# Side chain by side chain: a nanobody against YaaA

The target is the S4 domain protein YaaA from Bacilli: MSDVDIVAIDTEYITLGQLLKALGYIQTGGQAKIYLANYPVILDGQEEQRRGKKLYPGSVVEFPHEGAIYAIRGASASDPLADHHAP

The starting nanobody, numbered sequentially rather than by an antibody scheme: QVQLVESGGGLVQPGGSLRLSCAASGFTFEDYIMNWVRQPPGKGLEWVSGITAYGSTTTYADSVEGRFTIIRDNDKKMVYLQMTSLKTEDTAVYYCARYIVSENGVTPRHEGQGTQVTVSS

Backbone model:
């Protein structure tokens, strides 16, 4: 039984390949295609294998091979560090 | 302001152990994947280990797997790296870093001074 874990992003989206690297399942972006060919993921209930697939806040990504589930969350407005300048 | 403060480094003999600490403040710590990265003398940054926001997944570079353990405590806003069986190749400045998704990439972003680990006989 997997707990749902969180990935906070401060951009509009993160790609599935970027997520794989962020989670440590691959070491370089080039490895994403091989990983996903062997281990499709479940994005919002649908199988996904494309490393360029955009994941937005509110998406839920399951990694059946790893036994893990992640929810993509937008970075809190209270966080002082953003990709862009604070107003 | 965001702060990451590393401590616990030092001089140890090969085969020794150290525990590094990272105190975080100024952001919603429990939402972020946290990492340890290191910079060996005269070399670029090398990813060492990562831990997800709630700790459900821990990952390690091949060179440290089985010897290092990453731990987090969200209540105390702390990340630790328990290092054992240290080798001279582990000599580096160690930084904790949060993963920040930027416009063109996803890389660990260190913000502190780091803590020096020197493994020498």
């Amino acid at each position: 039984m997997s707990d749902v874990d969180i990935v906070a992003i401060d951009t509009e989206y993160i790609t599935l390949g970027q997520l794989l690297k962020a989670l440590g399942y691959i070491q370089t972006g080039g490895q994403a295609k091989i990983y996903l060919a062997n281990y499709p993921v479940i994005l919002d209930g649908q199988e996904e294998q494309r490393r360029g697939k955009k994941l937005y806040p509110g998406s839920v990504v399951e990694f059946p091979h790893e036994g893990a589930i992640y929810a993509i969350r937008g970075a809190s407005a209270s966080d002082p560090l953003a990709d862009h300048h604070a107003p | 302001q965001v702060q990451l403060v590393e401590s616990g480094g030092g001089l140890v003999q090969p085969g020794g152990s150290l525990r590094l600490s990272c105190a975080a403040s100024g952001f919603t710590f429990e939402d972020y994947i946290m990492n340890w990265v290191r910079q060996p003398p005269g070399k670029g940054l090398e990813w060492v280990s990562g831990i997800t926001a709630y700790g459900s997944t821990t990952t390690y570079a091949d060179s440290v797997e089985g010897r290092f353990t990453i731990i987090r405590d969200n209540d105390k806003k702390m990340v630790y790296l328990q290092m054992t069986s240290l080798k001279t190749e582990d000599t580096a400045v160690y930084y904790c870093a949060r993963y920040i998704v930027s416009e063109n990439g996803v890389t660990p972003r260190h913000e502190g001074q780091g803590t020096q680990v020197t493994v020498s006989s």

Every structure and binding effect described here is computed, not measured.

## The start of CDR3

What happens when the binder swaps Y to E at position 99, where the tyrosine rests against target A22? The swap is predicted to be advantageous, and this variant becomes the template, the best design so far and the base for the next round. E99 also rests against A22, so the contacts leave the gain unexplained.

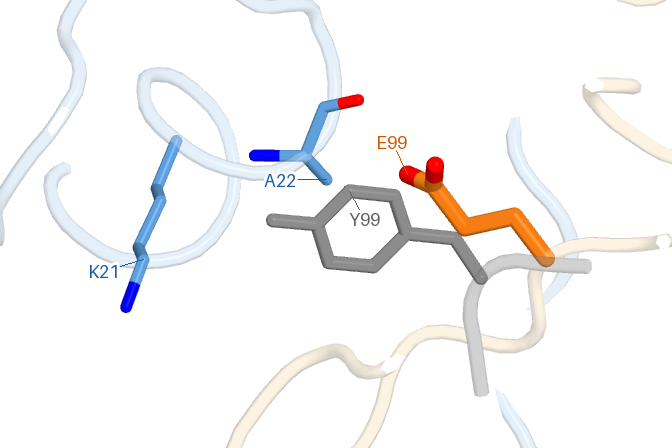
Y to E at position 99 near target K21 and A22, with the old side chain gray, the new one orange and target residues blue. The close-ups each come from a single predicted structure, whose polar contacts are dashed; the discussion ignores those that don't recur across predictions.

How does V to L at position 101 fare? The valine nestles among target V7, I9, I14 and A22, and its backbone hydrogen-bonds to that of target D10. This is predicted to be damaging, so valine stays. Leucine adds a backbone bond to target A8 but loses I9, while binder Y54 and T57 lose some packing. The larger side chain probably nudges the binder out of place.

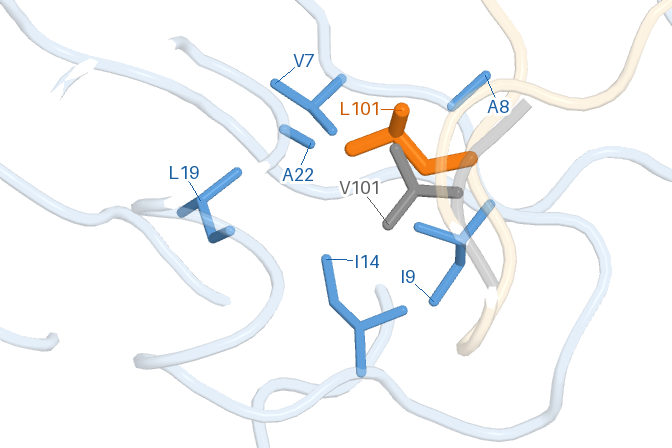
V to L at position 101, among target V7, I9, I14 and A22.

## In and around CDR1 and CDR2

What about A to F at position 53, where alanine touches target I6 and makes a backbone hydrogen bond to target D5? The round is predicted to be severely damaging. No reliable binding pose emerges, perhaps because a ring cannot fit where the backbone comes so close to the target.

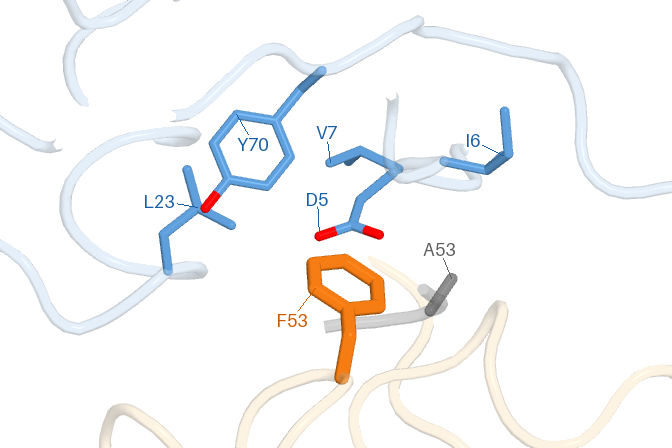
A to F at position 53, near target D5, I6 and Y70.

What does T to Y at position 57 do? The threonine hydrogen-bonds to target Y25 and Y70 and leans on Y25. Tyrosine is predicted to be highly damaging, and the binder cannot be placed with confidence. A rigid ring may be the wrong shape beside those target tyrosines.

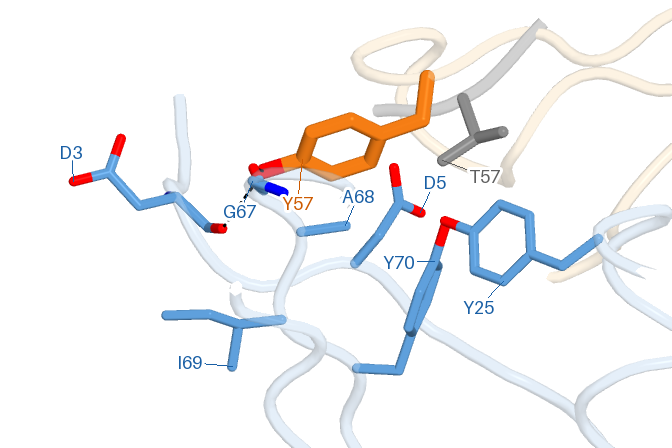
T to Y at position 57, beside target Y25 and Y70.

And I to S at position 33, where isoleucine only grazes target V7, A22 and L23? The predicted damage is large, and the pose becomes uncertain. The hydrophobic side chain may matter more than its light contacts suggest.

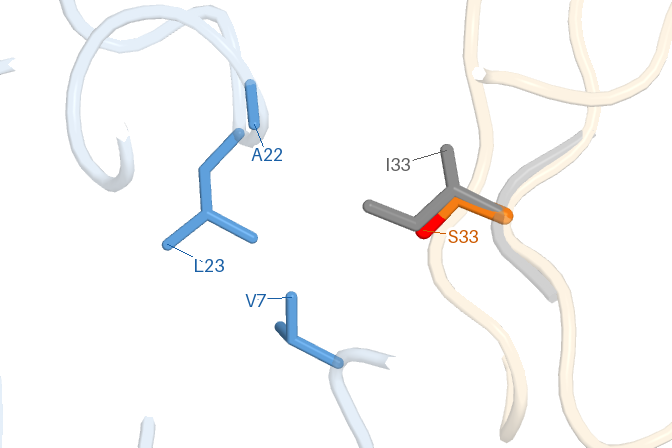
I to S at position 33, overlaid on the template's pose near target V7, A22 and L23.

What follows from T to W at position 59, where threonine just brushes target L23 and G24? This swap is predicted to be very damaging. There is no dependable pose to inspect, but tryptophan may need more room than the site offers.

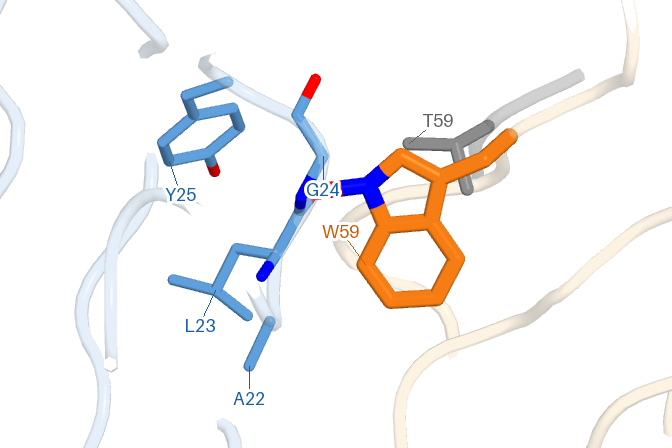
T to W at position 59, near target L23, G24 and Y25.

## Along CDR3

How does the binder respond to V to Y at position 101, replacing the valine among target V7, I9, I14 and A22? Tyrosine is predicted to be severely damaging and yields no convincing complex. Together with the leucine result, this suggests a hydrophobic hollow sized for valine.

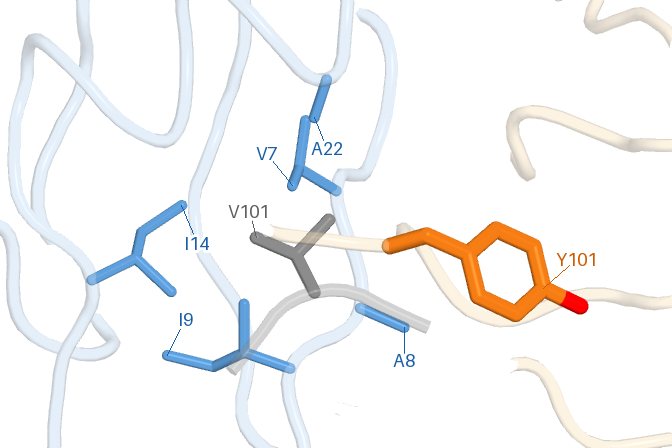
V to Y at position 101, among target V7, I9, I14 and A22.

What comes of I to H at position 100, where isoleucine lies against target D10? It is predicted to be tolerated, with no real change, and the template keeps isoleucine. Histidine hydrogen-bonds to D10, and both it and binder R98 now touch target L81. Extra contacts do not automatically make a better design.

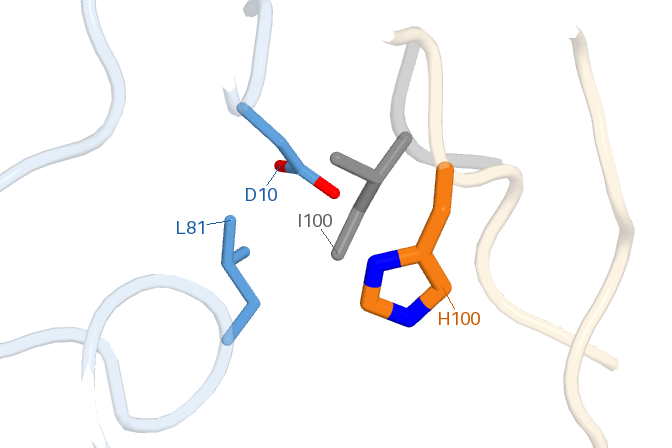
I to H at position 100, with target D10 and L81.

## Between CDR2 and CDR3

What about T to Q at position 59, changing the threonine that skims target L23 and G24? Glutamine is predicted to be highly damaging, leaving the binder's placement unresolved. With both a ring and a flexible polar chain faring badly, threonine's compact shape may be what counts.

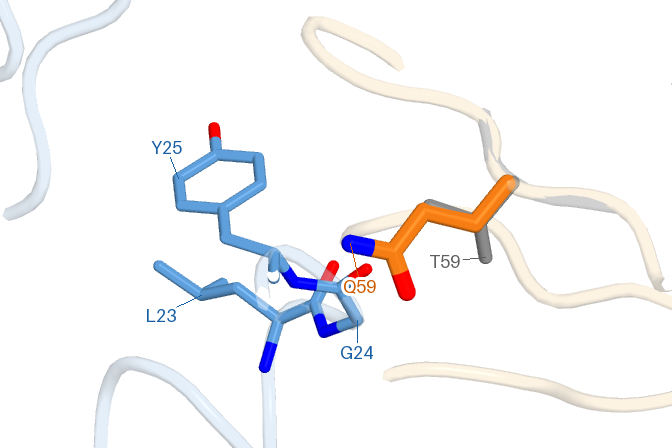
T to Q at position 59, overlaid on the template's pose near target L23, G24 and Y25.

Where does S to R at position 102 lead? The serine sits lightly against target D10, T11, I14 and Q18. Arginine is predicted to be very damaging, and no trustworthy pose results. Crowding plausibly outweighs any attraction to the acidic D10.

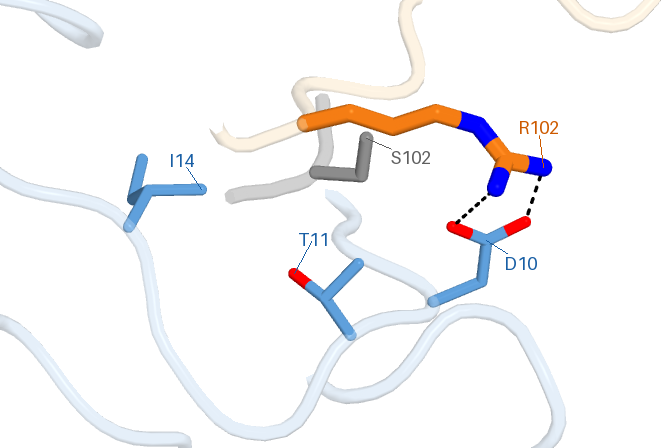
S to R at position 102, near target D10, T11 and I14.

What happens with T to R at position 57, where threonine hydrogen-bonds to target Y25 and Y70? The swap is predicted to be advantageous and joins E99 in the template. Arginine still leans on Y25, but its hydrogen bonds now go to the backbone of target L23 and G24. Unlike tyrosine, its long, flexible chain can probably bend to present hydrogen-bond donors to those carbonyls.

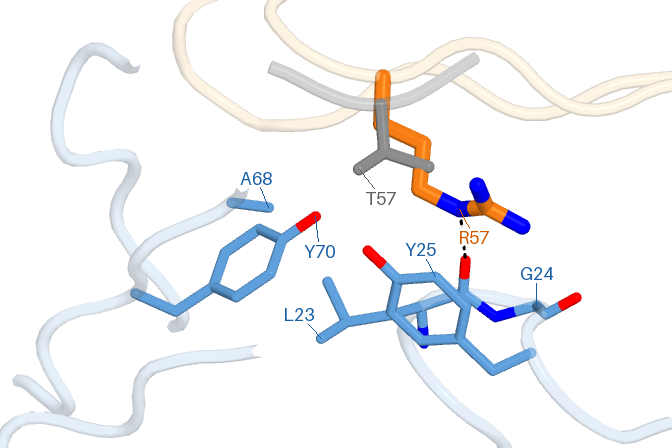
T to R at position 57, with target L23, G24, Y25 and Y70.

## The tip of CDR2

How does Y to T at position 54 turn out? The tyrosine lies across target D5 and I6, with a backbone hydrogen bond to D5. Threonine is predicted to be damaging. It adds a hydrogen bond to D5 but no longer covers I6, and binder T28 loses its bonds to target D79. It seems too short for the job.

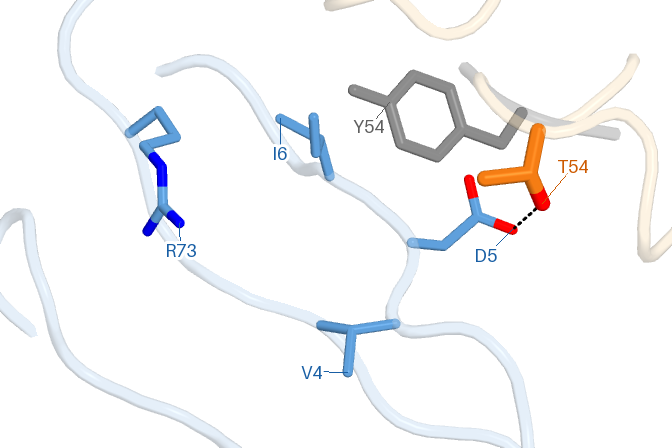
Y to T at position 54, near target D5, I6 and R73.

And Y to R at position 54, replacing that same ring over target D5 and I6? This one is predicted to be tolerated, about level with the template, which keeps tyrosine. Arginine preserves the backbone bond and the packing, suggesting that reach matters more here than aromaticity.

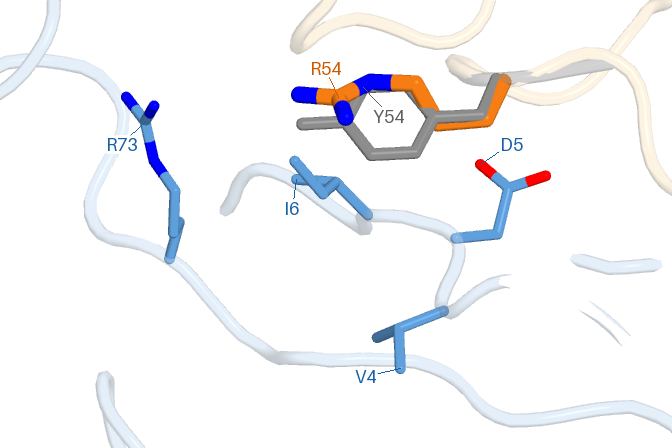
Y to R at position 54, near target D5, I6 and R73.

## Facing target T11, Q18 and A22

What does S to N at position 102 bring? In the current template, serine presses against target T11 and makes a backbone hydrogen bond to target Q18. Asparagine is predicted to be damaging. It keeps only glancing contacts, and binder E103 loses its backbone bond to T11. As with arginine, added bulk likely keeps the loop from settling.

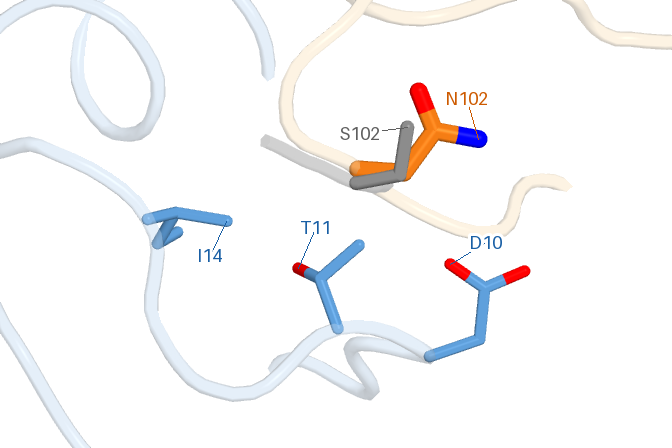
S to N at position 102, near target D10, T11 and I14.

What about I to T at position 33, where isoleucine now rests on target A22? The swap is predicted to be severely damaging. The binder shifts, threonine merely brushes target I6, and binder T28 lets go of target D79. Isoleucine may help set the whole binder's orientation.

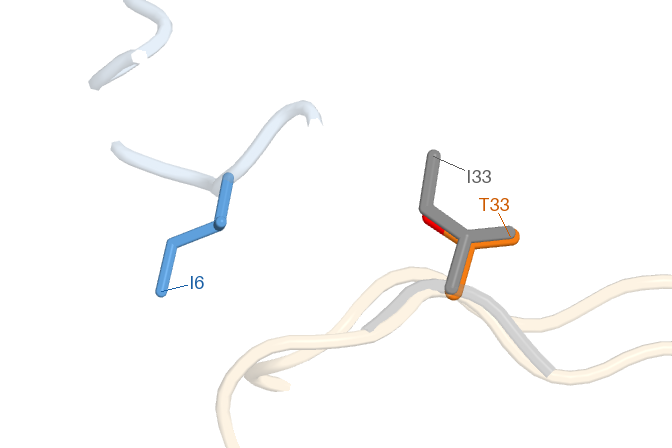
I to T at position 33 near target I6, with the old binder overlaid on the new pose.

How does I to V at position 33 fare at that same contact with target A22? It too is predicted to be highly damaging, with no reliable pose. Valine is hydrophobic and just one carbon smaller, so the position appears to need isoleucine's full length.

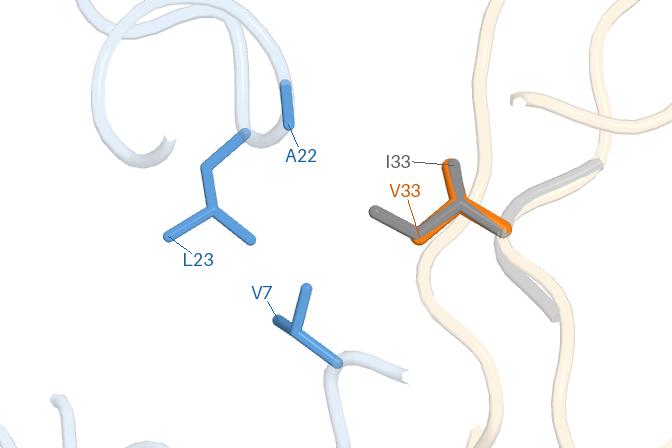
I to V at position 33, overlaid on the template's pose near target V7, A22 and L23.

What comes of E to L at position 103? The glutamate touches target T11 and makes backbone hydrogen bonds to target T11 and Q18. Leucine is predicted to be advantageous and enters the template. It keeps those contacts and adds packing against target Y13, while binder D31 gains a backbone bond with target A8. A nonpolar side chain probably suits the Y13 ring better than a charged one does.

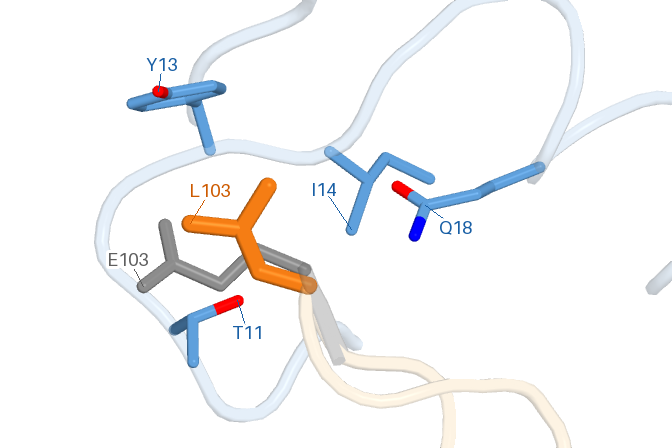
E to L at position 103, with target T11, Y13 and Q18.

What does E to D at position 99 do, where glutamate now only grazes target A22? Aspartate is predicted to be very damaging, so glutamate stays. The pose becomes uncertain, which so faint a contact does not explain. Since both residues are acidic, length seems to matter here.

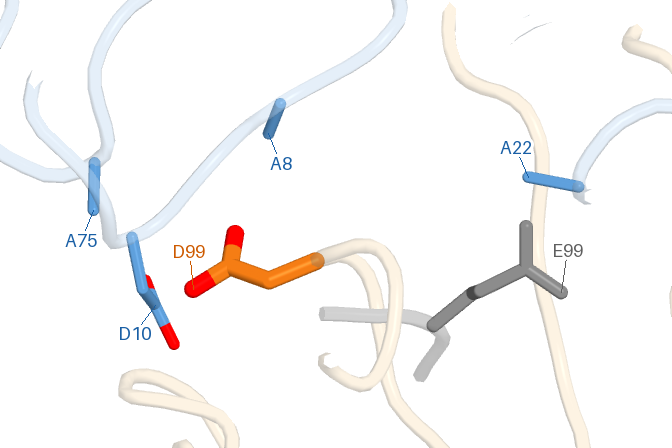
E to D at position 99, near target A8, D10 and A22.

## The whole interface

The best design carries Y to E at position 99, T to R at position 57 and E to L at position 103. Together the swaps are predicted to be strongly advantageous over the start, and the interface is modelled with confidence.

Its sequence is: QVQLVESGGGLVQPGGSLRLSCAASGFTFEDYIMNWVRQPPGKGLEWVSGITAYGSRTTYADSVEGRFTIIRDNDKKMVYLQMTSLKTEDTAVYYCAREIVSLNGVTPRHEGQGTQVTVSS

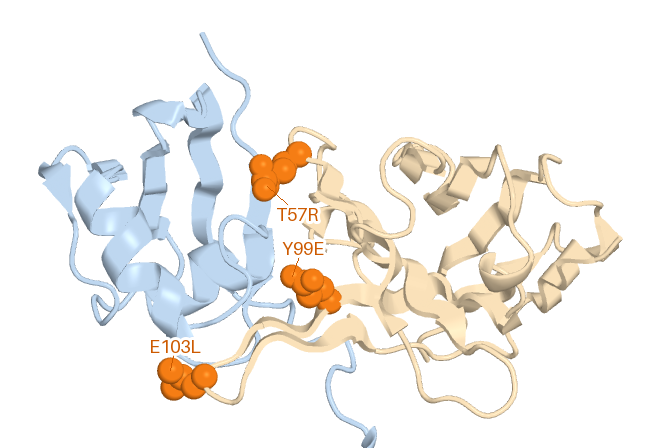
The final complex, with the target pale blue, the binder pale orange and side chains that differ from the start as orange spheres.

What does YaaA want from a binder? In CDR3, the predictions favor a snug valine at 101 among target V7, I9, I14 and A22, a small serine at 102, and a nonpolar leucine at 103 against target Y13. They prefer glutamate at 99 for unclear reasons, and accept isoleucine or histidine at 100.

Around CDR2, they favor backbone hydrogen bonds to target D5, with a small residue at 53 and one long enough at 54 to cover target I6. Arginine at 57 reaches the backbone of target L23 and G24, and threonine suits 59. In CDR1, they favor isoleucine at 33 on target A22. Binder T28 and Y32 also bond to target D79, and binder D31 forms a salt bridge with target R73, though no round varies them.

The predictions argue against adding bulk at binder positions 53, 59, 101 or 102, placing a tyrosine ring at 57, or shortening I33, Y54 or E99. A residue that seems hardly to touch this target is not necessarily free to change.